# Designing a nanobody against a Nocardioides NYN domain protein

The target was a NYN domain-containing protein from Nocardioides, possibly a single domain of it. The binding site lay mainly near the C-terminal end of the sequence, where a helix ran through a short loop into a strand.

Target sequence: MVQTALLWDFDNVIVGKAHLRELASTLGALVDSGAPRIAAAHRHRYLAYRLLLSEHGFEVLSGGRRASGADRELLKRGRHLLGLGTRRFVVASNDGRFSALAPPGELQVVTMDPRQVSRRLARAAIDVRVLHIPNVGNRPEG

Starting nanobody (VHH), 113 residues: EVQLVESGGGVVQPGGSLRLSCVASRIDIEYLNMAWYRQTPGNQRDWLATIKDDGDTYYADSVKGRFTVSRDNAKNTVYLQMNSLRPEDTALYYCRDNLFLYWGQGTLVTVSS

Folding the sequences together gives this model.
């Protein structure tokens, strides 16, 4: 059985507040209950939503205040997990930066809008899954 | 305009084998990762196997060791060899590209005694 982890780029794949618990639950169901579930967000959203995400089994990383901070922390954790034997990642993001985990990682990309998935990420992925969750209202504010 | 056409489905006994084909037109699969999925009524499509443009292959745990994905770029075709079939493999089988996300129409596989 292939060791799998879930990486959630919270600033990139996100829905309005009314549907955020549904998204967290839907993403969590894509991996085994014991699999690592890691989310990362800009400091503002981290502070606002870390408890909600923790309720859904996510370890939540703060990216600090820099625009690229969340992505960097999530990639750092992904590389650490590779060192521990994780080989497959369910990646909720459109951002091409996550292609850096493959190889040796096997990426299953999860998106709300397949047209936004970078070509670089799509080429690296072994699977691209489109979620159909109602996305009404504004993005969660931090 | 782009078409992916699956074929090779049918009725087979448990333990049997089938080979599915996916012929692409108006899209050149040579530069694409191609994948197979299946769907049962009332459920989402499940990812089964991927063959990358470089020939590397990847499988879902449920089919690893029983299914083999391959490609023939000259024929613009992807294959799924299915061995040791089980009743739970009964489904509509689809191929898809991983870049433009075009779907085929599906081919039905029924595993029944």
């Amino acid at each position: 059985m292939v060791q799998t982890a879930l990486l959630w780029d919270f600033d990139n794949v996100i829905v309005g507040k009314a549907h955020l618990r549904e998204l967290a639950s839907t993403l969590g169901a894509l991996v085994d209950s014991g699999a690592p579930r890691i989310a990362a967000a800009h400091r503002h959203r981290y502070l606002a939503y870390r408890l909600l995400l923790s309720e859904h089994g996510f370890e939540v990383l703060s990216g600090g205040r820099r625009a690229s901070g969340a992505d960097r922390e999530l990639l750092k954790r992904g590389r650490h997990l590779l060192g521990l034997g994780t080989r497959r990642f369910v990646v909720a993001s459109n951002d091409g930066r996550f292609s850096a985990l493959a190889p040796p990682g096997e990426l299953q990309v999860v998106t709300m809008d397949p047209r936004q998935v970078s070509r670089r990420l799509a080429r690296a992925a072994i699977d691209v899954r489109v979620l159909h969750i109602p996305n009404v209202g504004n993005r969660p504010e931090g | 305009e782009v078409q992916l056409v699956e074929s090779g489905g049918g009725v087979v006994q448990p333990g049997g084998s089938l080979r599915l084909s996916c012929v692409a037109s108006r899209i050149d699969i040579e530069y694409l990762n191609m994948a197979w999925y299946r769907q049962t009524p009332g459920n989402q499509r499940d990812w089964l196997a991927t063959i990358k443009d470089d020939g590397d292959t990847y499988y879902a745990d449920s089919v690893k060791g029983r299914f083999t994905v391959s490609r023939d770029n000259a024929k613009n075709t992807v294959y799924l060899q299915m061995n040791s079939l089980r009743p739970e493999d009964t489904a509509l089988y689809y191929c898809r590209d991983n870049l433009f996300l075009y779907w085929g129409q599906g081919t039905l596989v029924t595993v029944s005694s």

Numbering runs sequentially along each chain and follows no antibody scheme. All structures and binding outcomes here were computed, and none was measured.

On the target, the helix presented Arg119, Ala122, Arg123 and Ala124, the loop Ala125 and Ile126, and the strand Asp127 and Val128, with Arg88, Glu106 and Pro114 nearby. The starting nanobody met this surface with all three complementarity-determining regions (CDRs) and with its framework residues Tyr37 and Trp47. Each mutant was made from the best design so far and compared with it.

## Tyrosine 58 to isoleucine

The binder's Tyr58, in CDR2, rested against target Glu106 and Ile126. With isoleucine there, predicted binding was severely impaired. The mutant could not be placed reliably on the target. A short, branched side chain probably could not cover the surface that the ring had.

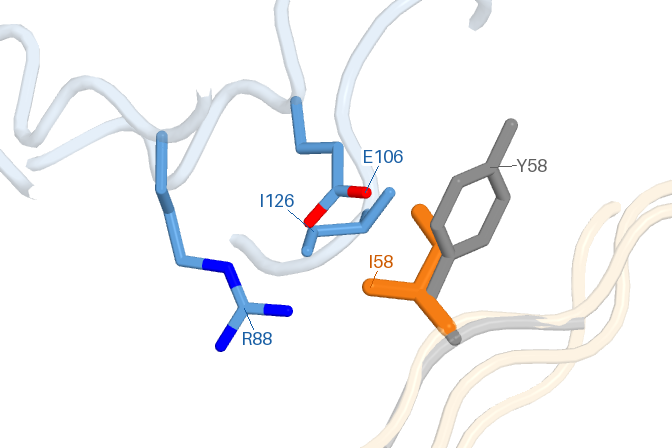
Tyrosine 58 (gray) to isoleucine (orange), with the mutant laid onto the earlier pose and target Arg88, Glu106 and Ile126 in blue. Throughout, dashed lines are the polar contacts of just the one model drawn; the description keeps to bonds found in a majority of the models.

## Threonine 50 to isoleucine

Thr50, in CDR2, lay against target Ile126 and hydrogen-bonded to its backbone. The isoleucine mutant was predicted to be much the weaker binder. Its position on the target was uncertain. Losing the hydroxyl probably left a backbone polar group without a partner, and the added bulk may also have mattered.

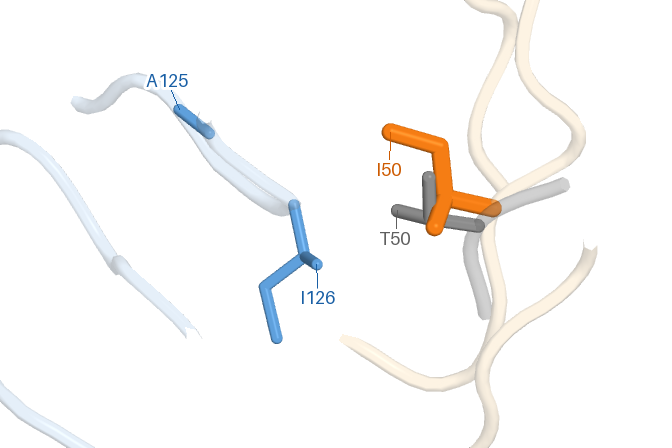
Threonine 50 to isoleucine, beside target Ala125 and Ile126.

## Lysine 52 to serine

Lys52, also in CDR2, formed a hydrogen bond with the backbone of target Ala124. The computed verdict on serine was a probable loss in affinity. No dependable binding arrangement emerged. Serine can form hydrogen bonds, but it was probably too short to make this one.

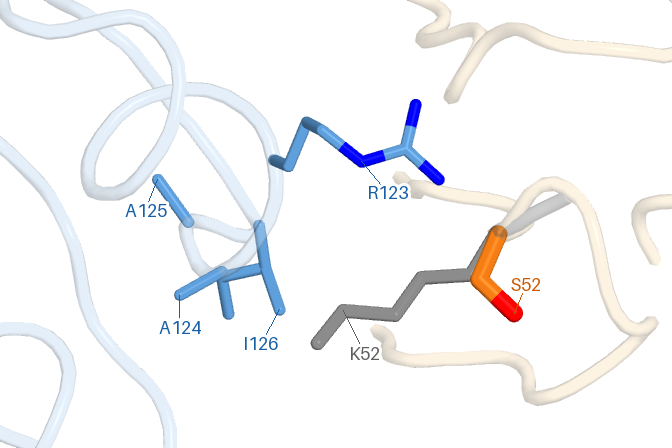
Lysine 52 to serine, overlaid on the earlier pose near target Arg123, Ala124, Ala125 and Ile126.

## Leucine 101 to glycine

Leu101, in CDR3, nestled against target Pro114 and Val128. With glycine, predicted affinity fell. The complex was poorly defined. Having no side chain, glycine presumably left this hydrophobic patch uncovered and may have loosened the loop.

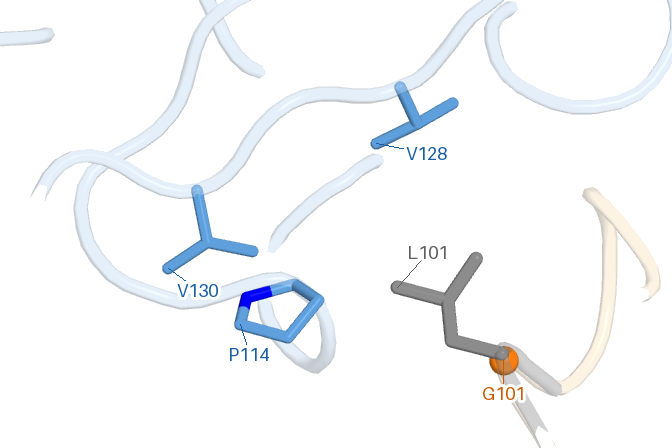
Leucine 101 to glycine, with target Pro114, Val128 and Val130.

## Tyrosine 59 to leucine

Tyr59, in CDR2, used its own backbone to hydrogen-bond with target Arg88. Modelled binding was impaired in the leucine mutant. No trustworthy placement was found. Leucine has the same backbone groups, so the original contact did not explain the loss.

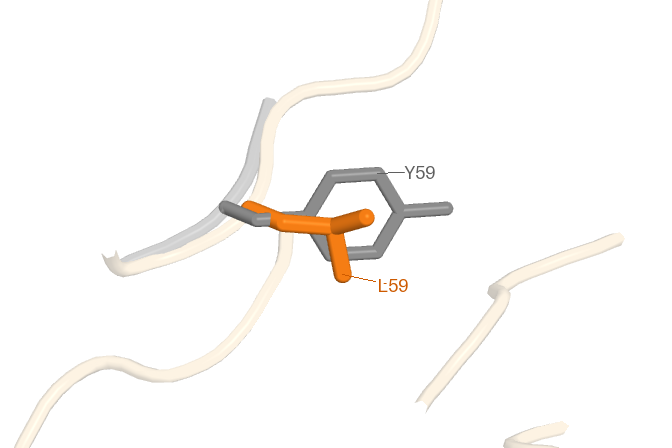
Tyrosine 59 to leucine, with no target residue close enough to draw.

## Leucine 99 to threonine

Leu99, in CDR3, leaned on Arg119 of the target helix. The threonine mutant came out as the weaker binder in the prediction. Its docking was unresolved. A smaller, more polar side chain may have been a poorer match for the nonpolar parts of the helix surface.

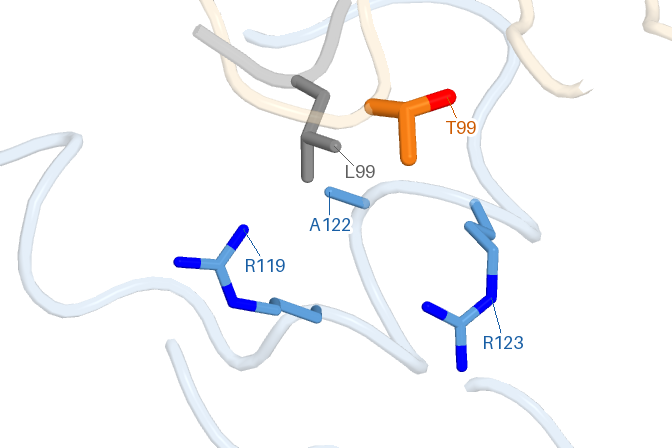
Leucine 99 to threonine, near target Arg119, Ala122 and Arg123.

## Asparagine 33 to arginine

Asn33, in CDR1, hydrogen-bonded to the backbone of target Arg123 and Ala125. For arginine, the prediction pointed to a large loss in affinity. The mutant had no clear seat on the target. A long, charged side chain probably could not fit where the compact amide had met the main chain.

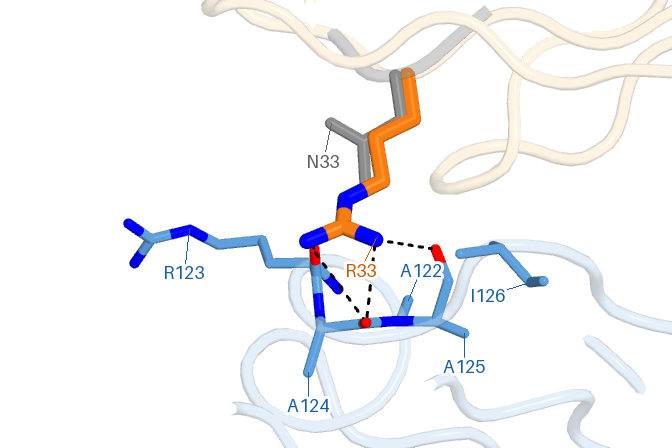
Asparagine 33 to arginine, alongside target Ala122 through Ile126.

## Asparagine 33 to leucine

The same Asn33, with its bonds to the backbone of target Arg123 and Ala125, was next changed to leucine. Expected affinity fell. The modelled complex was again unreliable. Leucine is close to asparagine in size but lacks its polar groups, suggesting that size alone was not enough.

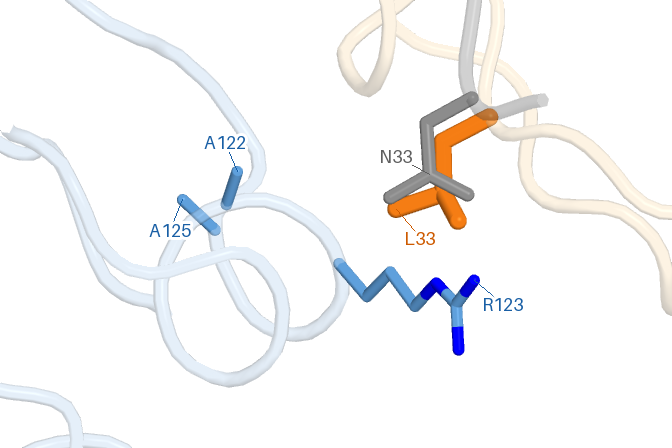
Asparagine 33 to leucine, with target Ala122, Arg123 and Ala125.

## Arginine 96 to serine

Arg96, in CDR3, made a salt bridge with target Asp127 and a hydrogen bond to the backbone of Val128. Predicted binding was impaired with serine. New contacts could not be assigned with confidence. Serine probably could not reach the strand, although this mutant did not show which interaction mattered more.

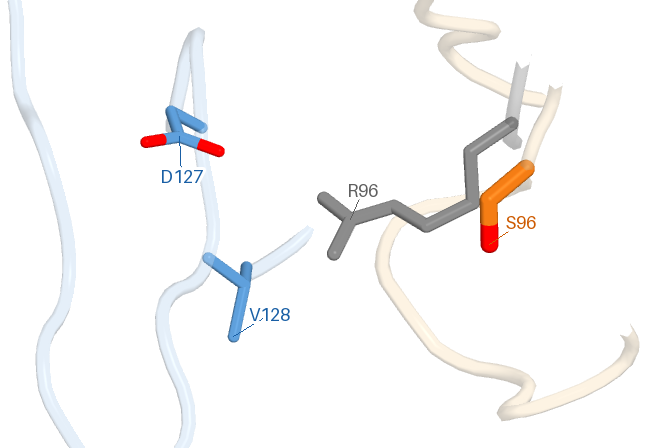
Arginine 96 to serine, next to target Asp127 and Val128.

## Leucine 99 to isoleucine

Leu99, which lay against target Arg119, was changed to its isomer isoleucine, still in the starting design. This mutant was predicted to be much the stronger binder and became the best design so far.

Ile99 only grazed target Arg119, Ala122 and Arg123, which hardly explained so large a gain. Isoleucine branches closer to the backbone than leucine and may have seated CDR3 better. Threonine branches there too, so any benefit seemed to need a larger, hydrophobic side chain as well.

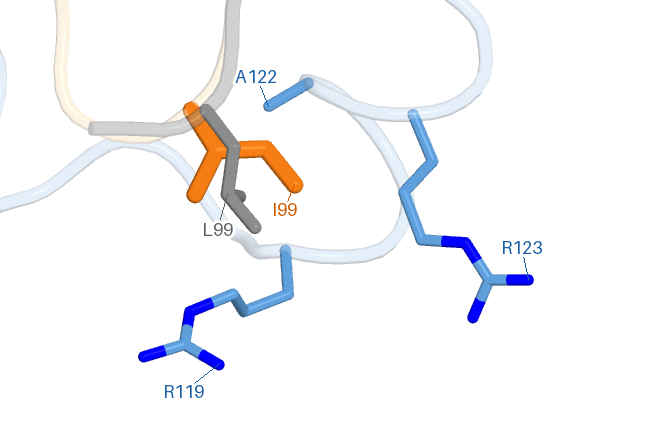
Leucine 99 to isoleucine, beside target Arg119, Ala122 and Arg123.

## Threonine 50 to valine

In the design carrying Ile99, Thr50 still touched target Ile126 and hydrogen-bonded to its backbone. The computed verdict on valine was a probable large loss in affinity. Val50 stayed against Ile126, but the hydrogen bond was gone. Valine has nearly the shape of threonine, so the missing hydroxyl was the likeliest explanation for both this result and the isoleucine one.

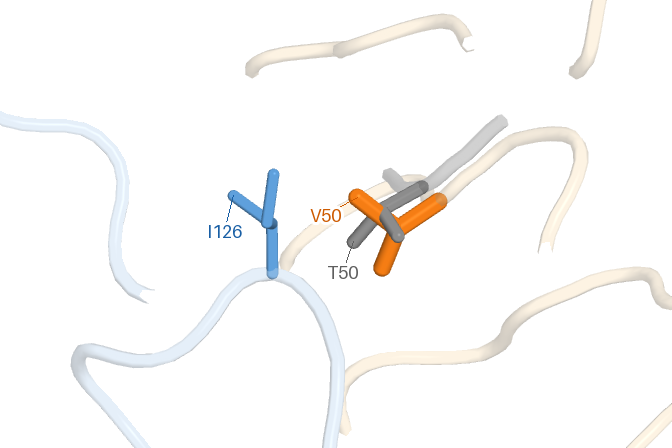
Threonine 50 to valine, with target Ile126.

## Tyrosine 59 to proline

Tyr59, bonded through its backbone to target Arg88, was changed to proline. Predicted affinity stayed about where it was, and the change was not kept. Pro59 merely brushed Arg88. The hydrogen bond may have been dispensable, or proline's rigidity may have offset its loss.

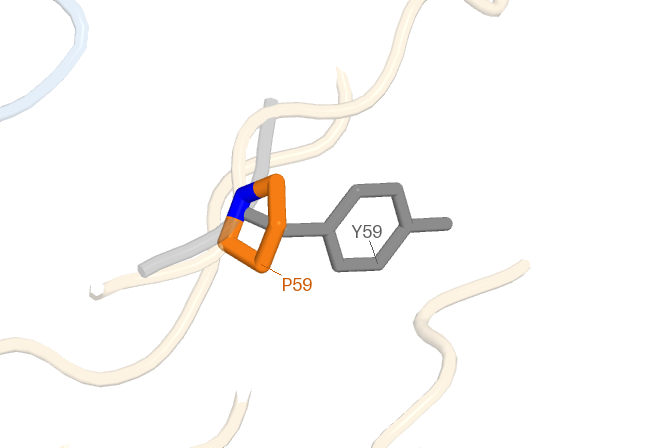
Tyrosine 59 to proline, with no target residue within drawing range.

## Lysine 52 to leucine

Lys52, which reached the backbone of target Ala124, was changed to leucine. Modelled binding was badly impaired. No convincing complex resulted. Together with serine, this suggested that the position needed both length and a hydrogen bond donor at the tip.

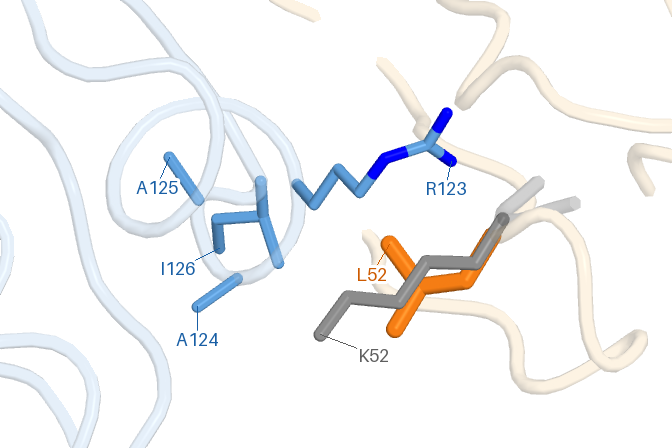
Lysine 52 to leucine, near target Arg123 through Ile126.

## Leucine 32 to valine

Leu32, in CDR1, had no lasting contact with the target. The valine mutant was predicted to be the stronger binder, and Val32 was carried forward with Ile99.

Val32 had no lasting contact either, but interactions appeared elsewhere. The binder's Asn33 bonded to the backbone of target Ala122, its Ile99 settled against that alanine, and its Phe100 met target Arg119. The effect was probably indirect, with the smaller side chain letting CDR1 and CDR3 adjust to the helix.

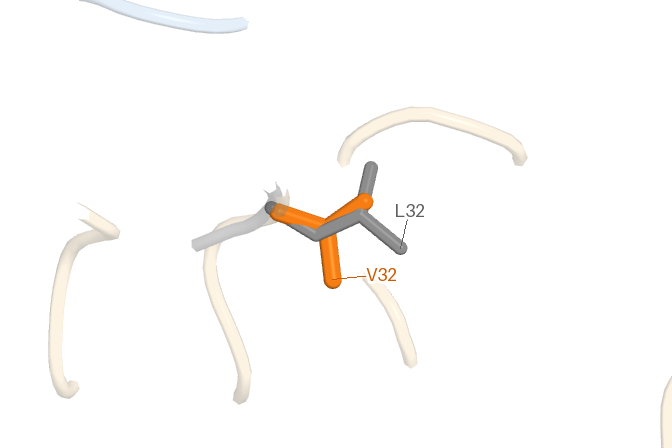
Leucine 32 to valine, with no target residue near enough to show.

## Tyrosine 59 to glycine

Tyr59, still linked by its backbone to target Arg88, was changed to glycine. The prediction indicated a large loss in affinity. Gly59 made no consistent contact, and the nanobody sat differently on the target.

Glycine's flexibility may have unsettled a segment that tyrosine and proline supported, and that leucine supported less well. That reading is tentative, since these mutants were made from different designs.

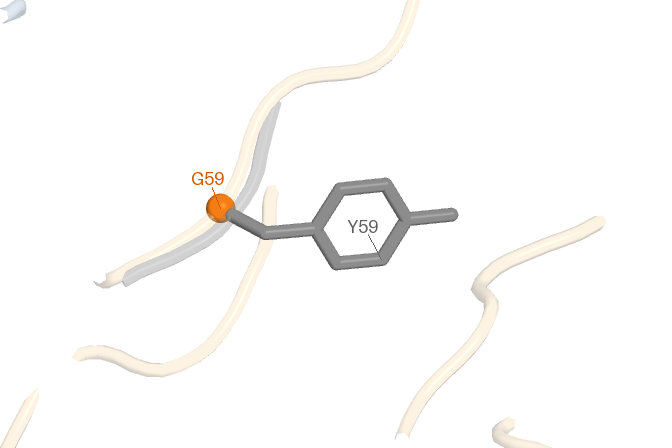
Tyrosine 59 to glycine, with the earlier binder laid onto the new pose and no target residue close enough to draw.

## Phenylalanine 100 to asparagine

Phe100, in CDR3, now lay against target Arg119. With asparagine, predicted affinity rose, and Asn100 joined Val32 and Ile99 in the best design so far.

Asn100 made only glancing contact with Arg119, and the binder's Arg96 lost its salt bridge to target Asp127. The contacts therefore did not explain the gain. A small polar residue may simply have suited the loop's conformation better.

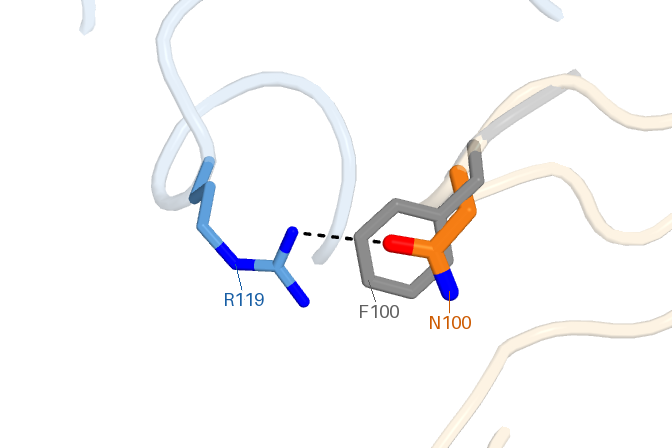
Phenylalanine 100 to asparagine, beside target Arg119.

## Tyrosine 58 to phenylalanine

Tyr58, resting on target Glu106 and Ile126, was changed to phenylalanine, which removed only the hydroxyl. Predicted binding was essentially unchanged, and tyrosine was retained. Phe58 covered the same residues, although the binder's Asp61 lost its packing against target Val2. Set beside the isoleucine mutant, this suggested that the ring was the important part.

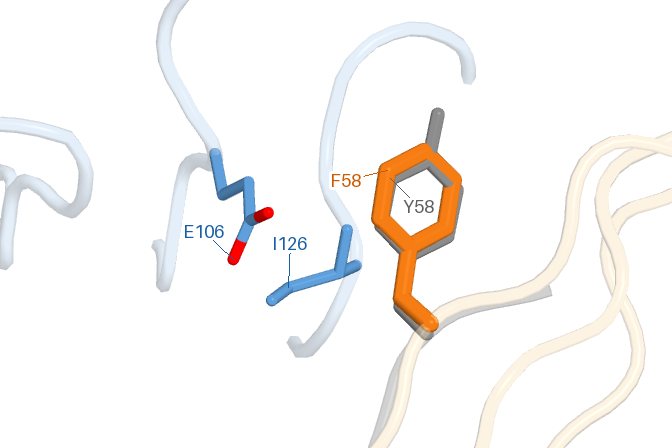
Tyrosine 58 to phenylalanine, with target Glu106 and Ile126.

## Asparagine 33 to tryptophan

Asn33 by now hydrogen-bonded to the backbone of target Ala122 and Arg123. The tryptophan mutant was predicted to be a far weaker binder. It found no well-defined position on the target. The bulky ring probably crowded the helix and, like arginine and leucine, could not reproduce the amide's bonding.

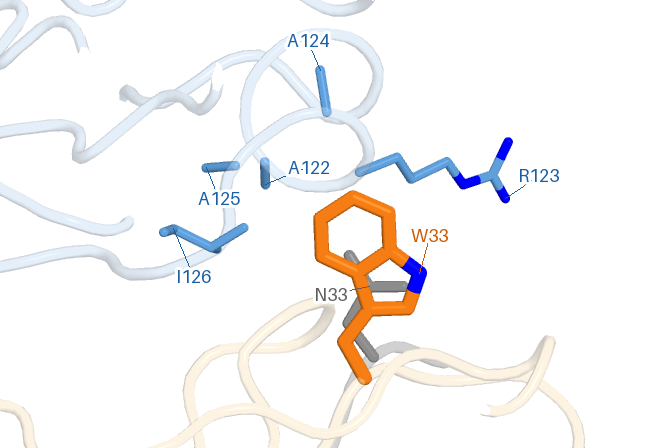
Asparagine 33 to tryptophan, alongside target Ala122 through Ile126.

## The resulting design

The best design overall combined leucine 32 to valine, leucine 99 to isoleucine and phenylalanine 100 to asparagine. It was predicted to bind far better than the starting nanobody, and its interface was modelled with confidence.

Final sequence: EVQLVESGGGVVQPGGSLRLSCVASRIDIEYVNMAWYRQTPGNQRDWLATIKDDGDTYYADSVKGRFTVSRDNAKNTVYLQMNSLRPEDTALYYCRDNINLYWGQGTLVTVSS

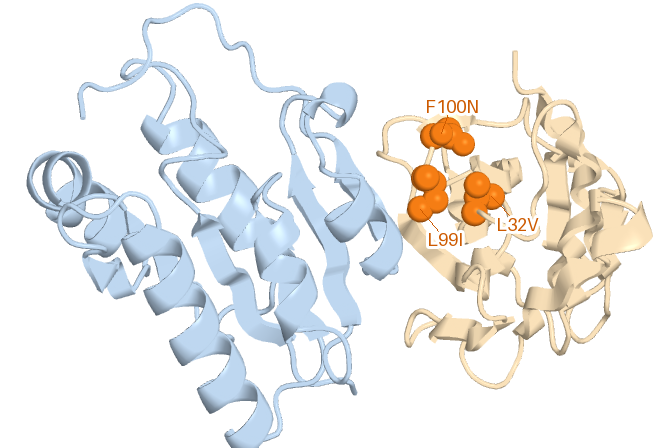
The whole final complex, with the target pale blue, the binder pale orange and the side chains that differ from the start as orange spheres.

## What this target wants from a binder

The predictions favored well-fitted polar side chains along the target backbone from Ala122 to Ile126. On the binder, that meant a compact amide at Asn33, a hydroxyl at Thr50 and a long hydrogen bond donor at Lys52. Every replacement tried at these positions lowered predicted binding, even those of similar shape.

Around this polar center, they favored an aromatic ring at binder position 58 over target Glu106 and Ile126, leucine at 101 against target Pro114 and Val128, and isoleucine at 99 against target Ala122 and Arg123. Arginine was preferred to serine at 96, and it kept its bond to the backbone of target Val128 after the salt bridge had gone. Valine at 32 and asparagine at 100 were favored despite little or no direct contact, perhaps because they shaped the loops.

Other contacts in the final model were never tested by a change. The binder's Tyr31 and Asp53 engaged target Arg123, its Tyr37 met Asp127, its Trp47 lay across Arg88, Ile126 and Asp127, and its Asp61 touched Met1 and Val2.

The predictions argued against hydrophobic replacements for the backbone-binding side chains, bulky residues at binder position 33, isoleucine at 58, threonine at 99, glycine at 101, and glycine or leucine at 59. Overall, they favored leaving the hydrogen-bonding center in place and adjusting the loop residues around it.